Reshaping a nanobody against a bacterial toxin

A tryptophan in a surface loop is the landmark of this site on a toxin from Actinomycetota. Around it lie a short strand, loops rich in acidic residues and part of a helix. The binder is a nanobody (VHH). All structures and binding outcomes described here are computed from models of the two proteins together, and none is measured.

Target sequence: MRPQWGEVWWCDTVTAGRRPCVVLSRNAAISRLDKVLVVPATTTVRGLESEVELDPDHDAVPRWCVLNLDTPEVLPRSAFSERVGSLSFDRMQQVCRALAAAVDCR

Starting nanobody: EVQLVESGGGLVQTGGSLRLSCTASGSDFSLYKMGWYRQVPGTQYELVAGILTSGRTEYEDSVKGRFTISRDNAKNTLYLQMNSLKPEDTGMYYCAGRGVNESRLSWGQGTQVTVSS

A model of the two together, with the target as the first chain:
């Protein structure tokens, strides 16, 4: 299956091994490119504007975690192994705002 | 926005016990996922124990079997029972919470736990 924007997938990441990752790339780019922009989940919190807290009661993630939009990764499609689910549109809006903060687009 | 106040930290000998408390105000506590965080090097925080609104709990591997997180929604209070304490458990412990519509944690001021040998 092809990953889609706002989905959560288990991925083999560049920096940290296998992790849940949220797809940031727009679907049009995914259909045309071999590489996908993602943000891996982590358990380390720094208190930054670029962070979004997730939990399995409300979000399609396997455990309590945080996204840090200062550290996105670009992964090939071959790194995507298992779909976990999708974040809600409202959660993805929080992700987009955190990314805007991370790249200083205000 | 939830306001959080921790208590119960202090000095204890190896093998001892402490019970941390965190009182919440300003919001409906029952709608918050809650956790205890410990400060780690590099201005970072790691989840020690968490409890979701469902009552589901998670623990850092190093504390499993020794620490127990619980909540009393009627009293707006989060607890951490810390047993069999080790010097490695020494640190500043923070109560933190997030409501379902929030993206980031709200934090307390922290309480110091010191475990002497």
């Amino acid at each position: 299956m092809r990953p889609q924007w706002g989905e959560v997938w288990w991925c083999d990441t560049v920096t940290a091994g296998r992790r849940p990752c949220v797809v940031l790339s727009r679907n049009a780019a995914i259909s045309r490119l071999d590489k996908v922009l993602v943000v891996p989940a982590t358990t380390t919190v720094r208190g930054l504007e670029s962070e979004v807290e997730l939990d399995p009661d409300h979000d399609a993630v396997p455990r309590w975690c945080v996204l840090n939009l200062d550290t996105p990764e670009v992964l090939p499609r071959s790194a995507f192994s298992e779909r976990v689910g999708s974040l809600s549109f409202d959660r993805m809006q929080q992700v987009c705002r955190a990314l805007a903060a991370a790249v200083d687009c205000r | 926005e939830v306001q959080l106040v921790e208590s119960g930290g202090g000095l204890v000998q190896t093998g001892g016990s402490l019970r941390l408390s965190c009182t919440a105000s300003g919001s409906d506590f029952s709608l918050y996922k809650m956790g205890w965080y410990r400060q780690v090097p590099g201005t970072q925080y790691e989840l020690v124990a968490g409890i979701l609104t469902s009552g589901r709990t998670e623990y850092e591997d190093s504390v499993k079997g020794r620490f127990t997180i619980s909540r009393d929604n009627a009293k707006n209070t989060l607890y951490l029972q810390m047993n069999s304490l080790k010097p490695e458990d020494t640190g500043m412990y923070y109560c933190a919470g997030r409501g379902v519509n929030e993206s980031r944690l709200s934090w307390g001021q922290g309480t110091q736990v010191t475990v002497s040998s």

Residues are numbered sequentially along each chain, without an antibody numbering scheme. The tryptophan is the toxin's W64, and the starting nanobody surrounds it with CDR1, CDR2 and framework residues. CDR3 runs along the toxin's E53 toward R91 and Q94 in the helix. Every change is made in the nanobody, and each variant is built on and compared with the best design so far, called the template.

1. L105H replaces a CDR3 leucine that rests against the toxin's E53. Versus the template, this variant is predicted to be by far the weaker binder. Its pose is too uncertain to show new contacts, but a flat, polar ring may be a poor substitute for leucine's branched hydrocarbon.

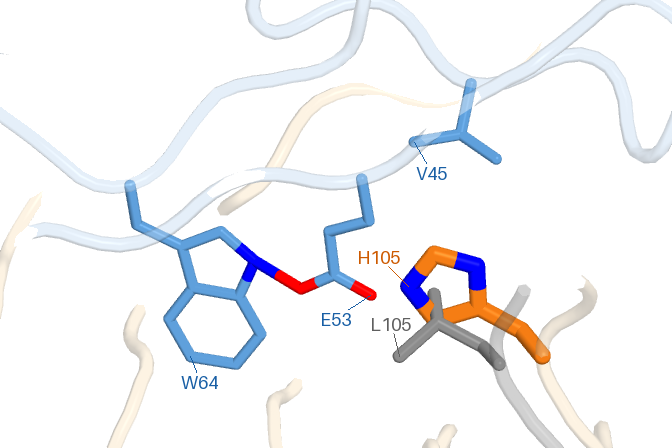
L105H near toxin residues V45, E53 and W64, with the old side chain gray, the new one orange and the toxin's residues blue. Each close-up shows one of several predicted models, with close polar atoms joined by dashes; the discussion ignores those that don't recur across predictions.

2. R56Y changes a CDR2 arginine that lies against the toxin's P56. After this change, the nanobody is expected to show a large loss in affinity, and no reliable pose emerges. Tyrosine can stack on proline, so the trouble may be the loss of a flexible, positive side chain near the toxin's acidic D57.

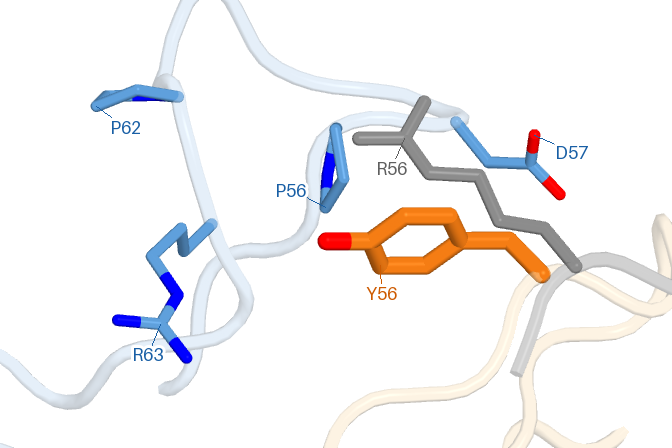
R56Y beside toxin residues P56, D57, P62 and R63.

3. L52F and E58R both alter CDR2. L52 touches the toxin's D55, P56, D57 and W64, while E58 forms a salt bridge with its R63 and a hydrogen bond to the W64 backbone. With these changes engineered in, the toxin is predicted to find the nanobody a much looser partner. The placement is uncertain. Facing R63 with another arginine and crowding the leucine's space are both plausible causes.

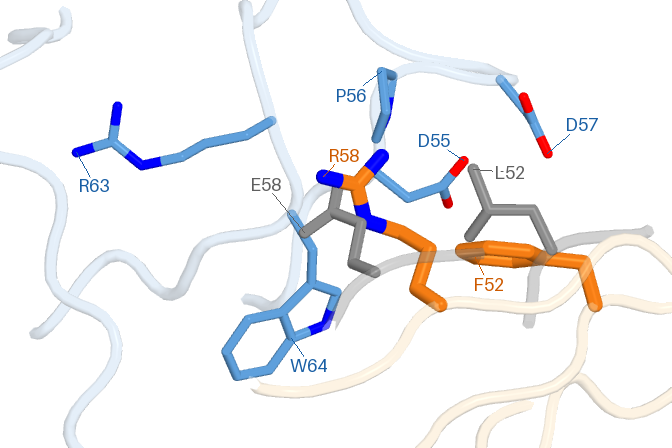
L52F and E58R with toxin residues D55, P56, D57, R63 and W64.

4. S103I and R104Y change adjacent CDR3 residues. S103 touches the toxin's Q94 and pairs backbone to backbone with its E53, and R104 lies against its E49. Relative to the template, the pair greatly weakens the modelled association and leaves no dependable pose. Isoleucine may be too bulky for the close backbone pairing, or the positive charge near E49 may be missed.

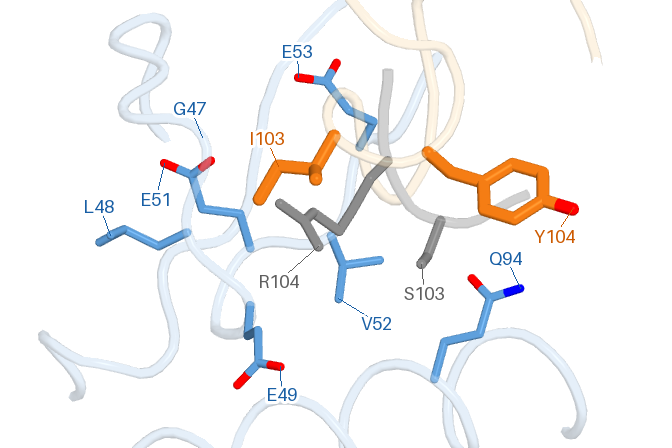
S103I and R104Y, laid onto the earlier design's pose, near toxin residues E49, V52, E53 and Q94.

5. S54R replaces a CDR2 serine that hydrogen bonds to the toxin's D57 through both side chain and backbone. This variant is probably the weaker binder, and its pose is unresolved. Although arginine complements the charge of D57, it may be too long to reproduce serine's close bond.

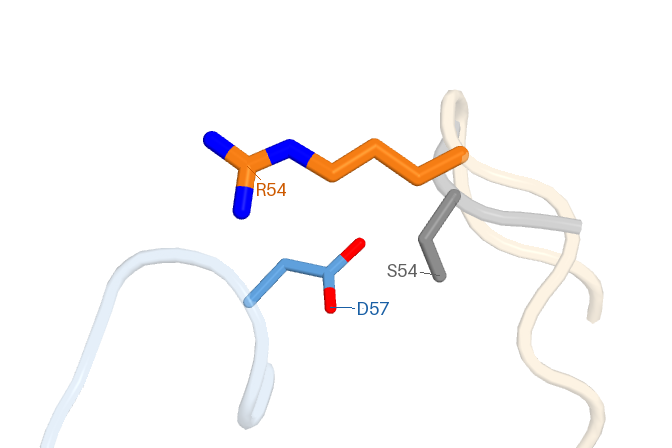
S54R beside the toxin's D57.

6. G35R in CDR1 and I51V in CDR2 change residues that only graze the toxin's W64. Afterward the nanobody shows a large computed loss in affinity, with no clear placement. Trimming isoleucine is the milder change, and arginine may find no room where glycine stood, but the two effects are not separated.

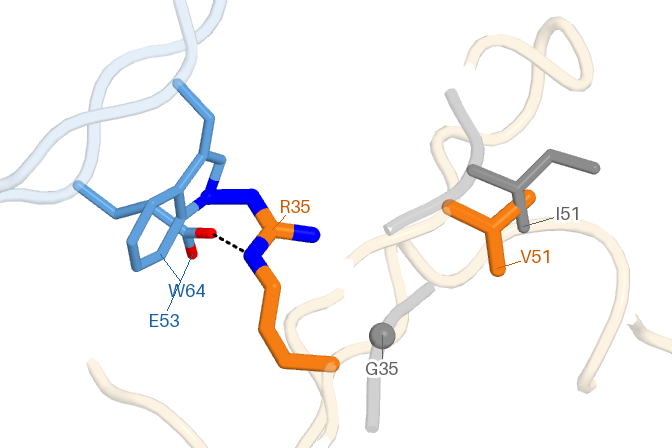
G35R and I51V near toxin residues E53 and W64.

7. L52A and S54I replace the leucine that spans the toxin's D55 to D57 and W64, and the serine that bonds to D57. The toxin is expected to find this variant a far looser partner. The model settles on no pose. Alanine offers less packing surface and isoleucine has no hydroxyl, so either could be responsible.

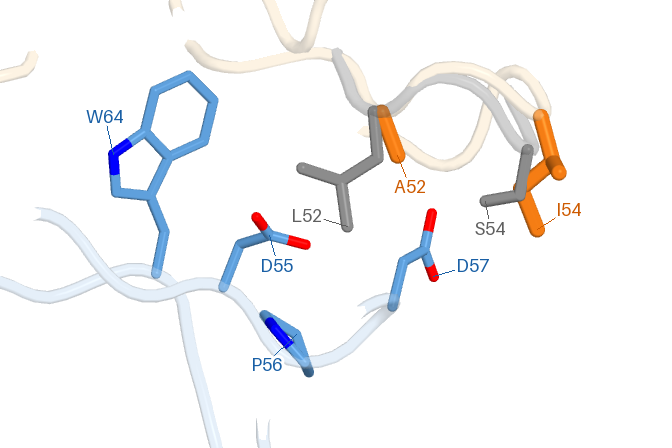
L52A and S54I, laid onto the earlier design's pose, with toxin residues D55, P56, D57 and W64.

8. V100P and N101G alter CDR3. V100 touches the toxin's H58, and the backbones of V100 and N101 accept or donate hydrogen bonds to its R91 and Q94, respectively. The pair weakens the predicted association, and the pose is doubtful. Proline restricts a backbone while glycine frees it, so together they may reshape the loop.

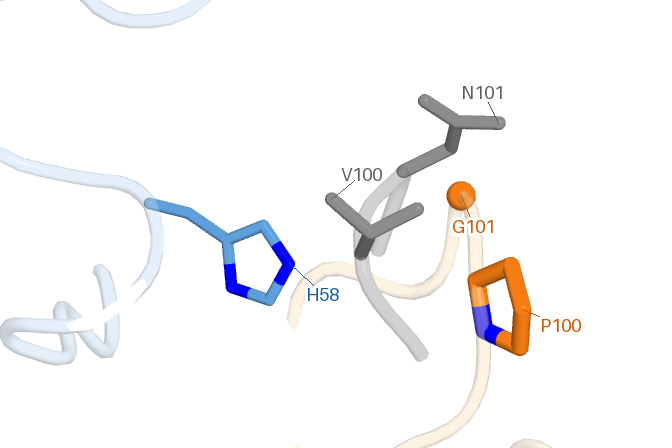
V100P and N101G near the toxin's H58.

9. E58Y and R104Y replace the glutamate paired with the toxin's R63 and the arginine beside its E49. Versus the template, the variant is probably much the weaker binder. No trustworthy pose is available, but each change removes a charge that complements its neighbor on the toxin, which could explain the loss.

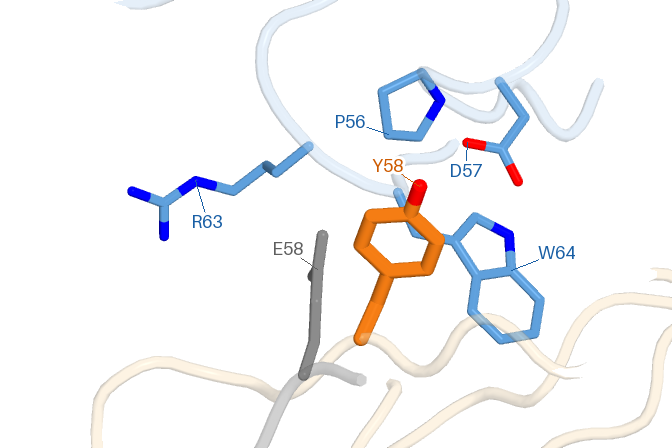
E58Y with toxin residues P56, D57, R63 and W64.

10. K33N in CDR1 and E58D in CDR2 shorten side chains flanking the toxin's W64. K33 touches that ring, forms salt bridges with the toxin's E53 and D55 and bonds to its L54 backbone, while E58 pairs with R63. After these changes, the nanobody shows a predicted gain in affinity, and it becomes the template. N33 hydrogen bonds to D55 and still touches W64. D58 keeps the R63 salt bridge and the bond to the W64 backbone. The nanobody's Y59 gains a backbone bond to R63, while its S54 loses the backbone bond to D57. Shorter side chains may seat the nanobody better, even at the cost of lysine's salt bridges.

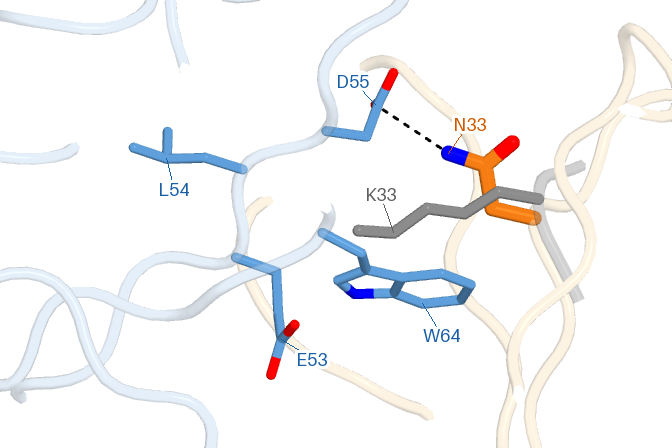
K33N among toxin residues E53, L54, D55 and W64.

11. S54T and L105T replace the serine bonded to the toxin's D57 and the leucine now touching its V45 and E53. The toxin is predicted to find this variant a much looser partner, and the pose is unreliable. Threonine keeps a hydroxyl at 54 but adds a branch. At 105 it is shorter and more polar than leucine, a likely cost given variant 1.

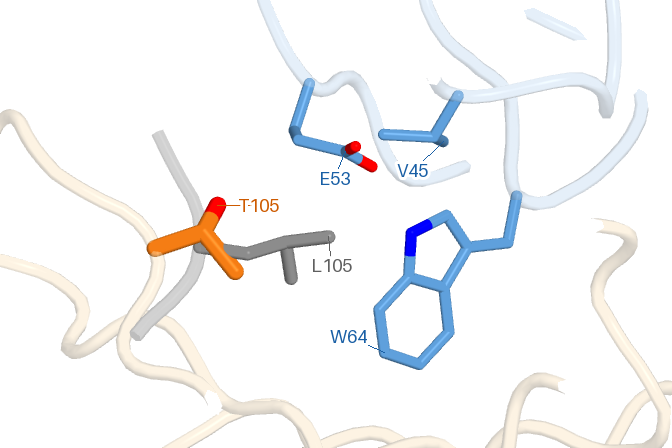
L105T, laid onto the earlier design's pose, near toxin residues V45, E53 and W64.

12. G35D adds an acidic side chain to the glycine at the edge of the toxin's W64. The change sharply weakens the computed association and leaves the placement unclear. Since variant 6 also fares badly with a positive charge here, lack of room or the cost of burying any charge seems likelier than the sign of the charge.

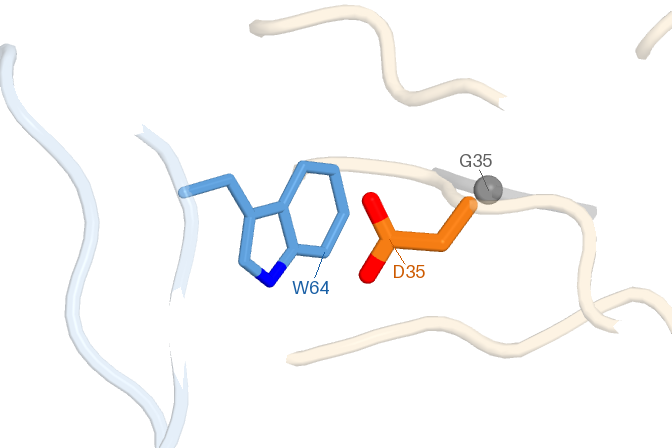
G35D, laid onto the earlier design's pose, beside the toxin's W64.

13. S103A removes the hydroxyl from the serine that touches the toxin's Q94 and pairs with its E53 backbone. This variant is probably the stronger binder and is the new template. Alanine makes the same contacts, so they do not explain the gain. A small nonpolar group may simply be easier to bury here than a hydroxyl.

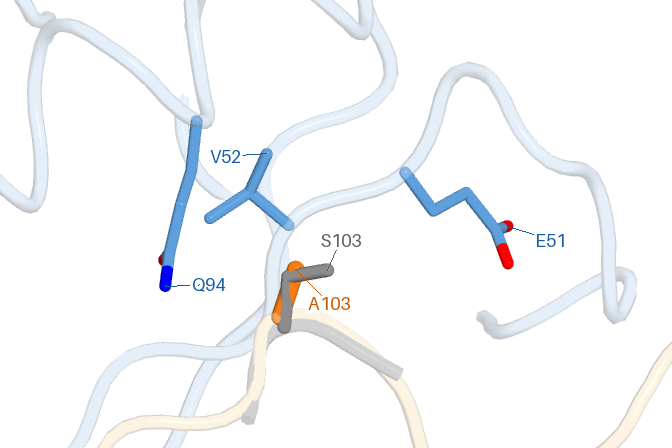
S103A near toxin residues E51, V52 and Q94.

14. D28N in CDR1 and G99R in CDR3 change residues with no lasting contact to the toxin. After both, the nanobody is expected to gain affinity, and both are carried forward. Neither new residue makes steady contact either. Elsewhere, the nanobody's R56 gains a salt bridge with the toxin's D57, its D58 touches W64, and its V100 loses the backbone bond to R91. The effect is presumably indirect, perhaps through loop shape or a more positive charge facing an acidic site.

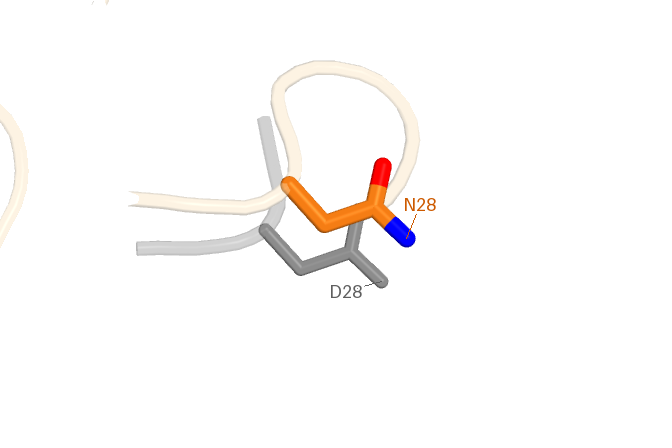
D28N, with no toxin residue close enough to be drawn.

15. D58E lengthens the aspartate that touches the toxin's R63 and W64 and forms a salt bridge with R63. The toxin is predicted to find the variant an essentially unchanged partner, so the template keeps D58. Glutamate retains the packing and the bond to the W64 backbone but loses the salt bridge. The nanobody's Y59 loses its bond to R63, while its V100 regains one to R91. Either acid seems acceptable, which suggests that K33N supplies the gain in variant 10.

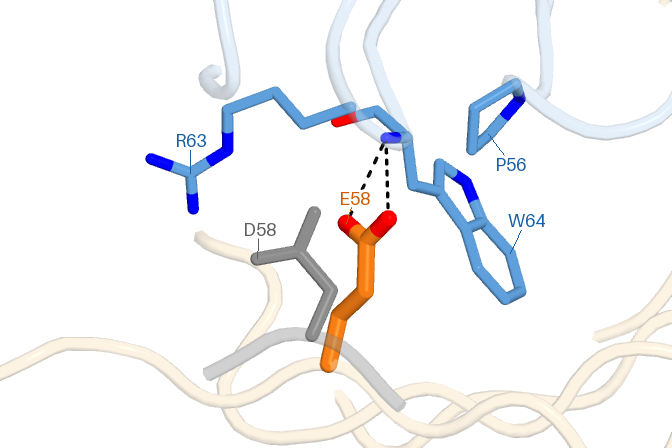
D58E with toxin residues P56, R63 and W64.

16. N33K and A103S restore two starting residues. N33 bonds to the toxin's D55 and touches W64, and A103 lies against its V52 and Q94 while pairing with E53. Relative to the template, the pair greatly weakens the modelled association. Serine keeps alanine's contacts. Lysine forms a salt bridge with D55 but sits near the toxin's positive R91, and the nanobody's Y37 and D58 lose some of their contacts with W64 and R63. Repulsion and a less comfortable fit may add to the cost of restoring the hydroxyl.

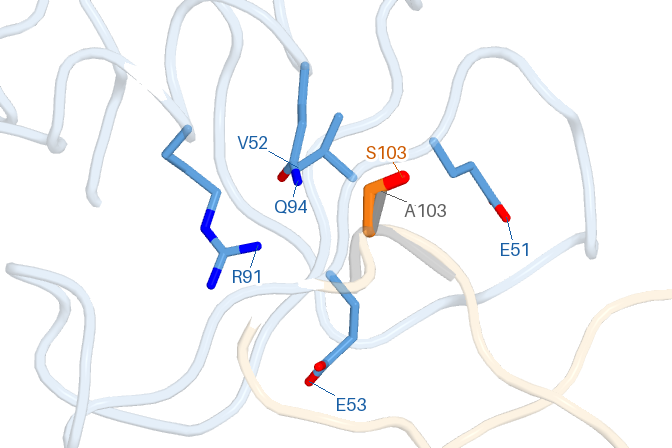
A103S near toxin residues E51, V52, E53, R91 and Q94.

17. R98I and V100P alter CDR3. R98 touches the toxin's E53 and forms a salt bridge with its D55, but lies close to its R91, while V100 touches H58. The variant is predicted to be the stronger binder and becomes the template. I98 keeps the E53 contact and P100 the H58 contact. The nanobody's N101 gains a backbone bond to R91 and its L105 touches V45, although Y37 and D58 lose contacts with W64. Relief from repulsion by R91 may outweigh the lost salt bridge, and proline may steady the loop. The loss in variant 8 may therefore reflect N101G or the different template.

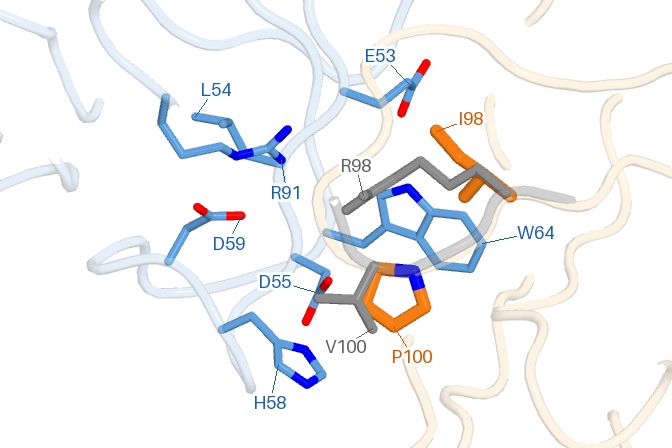
R98I and V100P with toxin residues E53, D55, H58 and R91.

18. R56A and D58E change CDR2. R56 now touches the toxin's P56, forms a salt bridge with D57 and bonds to the P62 backbone, while D58 pairs with its R63. After these changes, the nanobody shows a large predicted loss in affinity and no definite pose. Because D58E alone is neutral in variant 15, losing the arginine is the likelier cause, in keeping with variant 2.

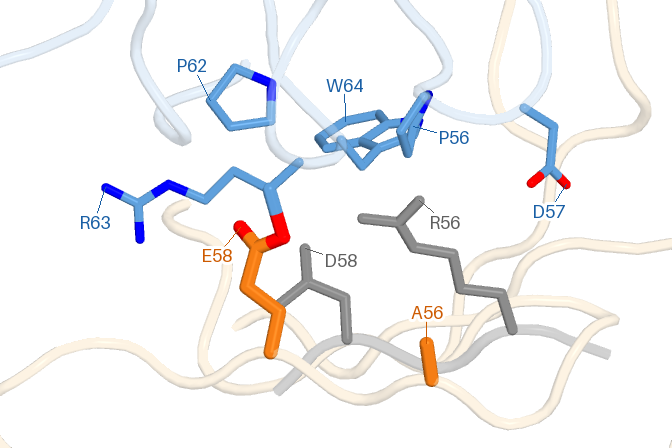
D58E and R56A with toxin residues P56, D57, P62, R63 and W64.

19. G35P and L105F replace the glycine that skims the toxin's W64 and the leucine that meets its V45 and E53. The toxin is expected to find this variant a far looser partner. Proline rests against W64, but phenylalanine makes no steady contact, and the framework residues Q44 and E46 lose hydrogen bonds to the toxin's T43, T44 and R46. The added bulk at either position may shift the nanobody enough to loosen this edge.

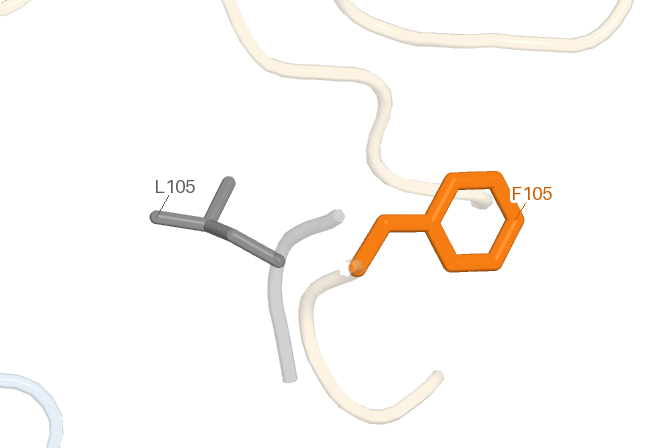
L105F, with the old binder laid onto the new pose and no toxin residue close enough to be drawn.

The best design is variant 17, which carries D28N, K33N, E58D, R98I, G99R, V100P and S103A. Its interface is modelled with confidence, and it is predicted to bind far better than the starting nanobody.

Final nanobody: EVQLVESGGGLVQTGGSLRLSCTASGSNFSLYNMGWYRQVPGTQYELVAGILTSGRTDYEDSVKGRFTISRDNAKNTLYLQMNSLKPEDTGMYYCAGIRPNEARLSWGQGTQVTVSS

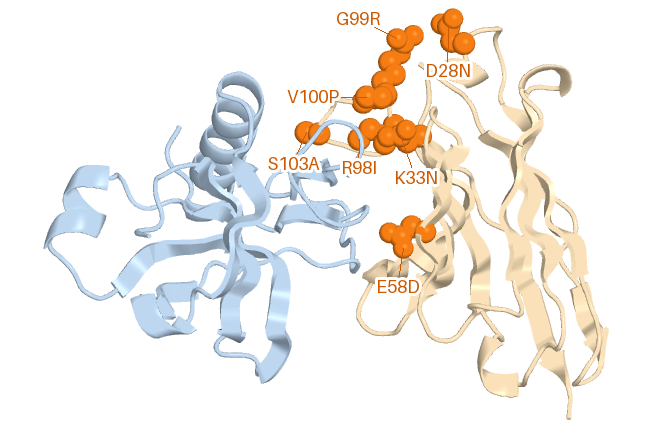
The final complex, with the toxin pale blue, the nanobody pale orange and the side chains that differ from the start as orange spheres.

Around the toxin's W64 and D55, the predictions favor a short, neutral hydrogen bonder at nanobody position 33, leucine at 52 and an unobtrusive glycine at 35. They favor serine at 54 and arginine at 56 to engage the toxin's D57, and an acid at 58 to face its R63. Along the toxin's strand and helix, the favored CDR3 has isoleucine at 98, proline at 100, alanine at 103 and leucine at 105, with backbone bonds to E53, R91 and Q94. It retains N101 and R104, whose replacements appear only in paired changes. Framework residues 44 to 47 and W107, never varied, hold the toxin's loop from T43 to R46 in the model.

The predictions argue against adding a side chain at 35, enlarging 54 or 103, and replacing the arginine at 56, the acid at 58 or the leucines at 52 and 105, though several of these lessons rest on combined changes. They also suggest keeping positive side chains out of positions 33 and 98, where a salt bridge to the toxin's D55 can bring a like charge close to its R91.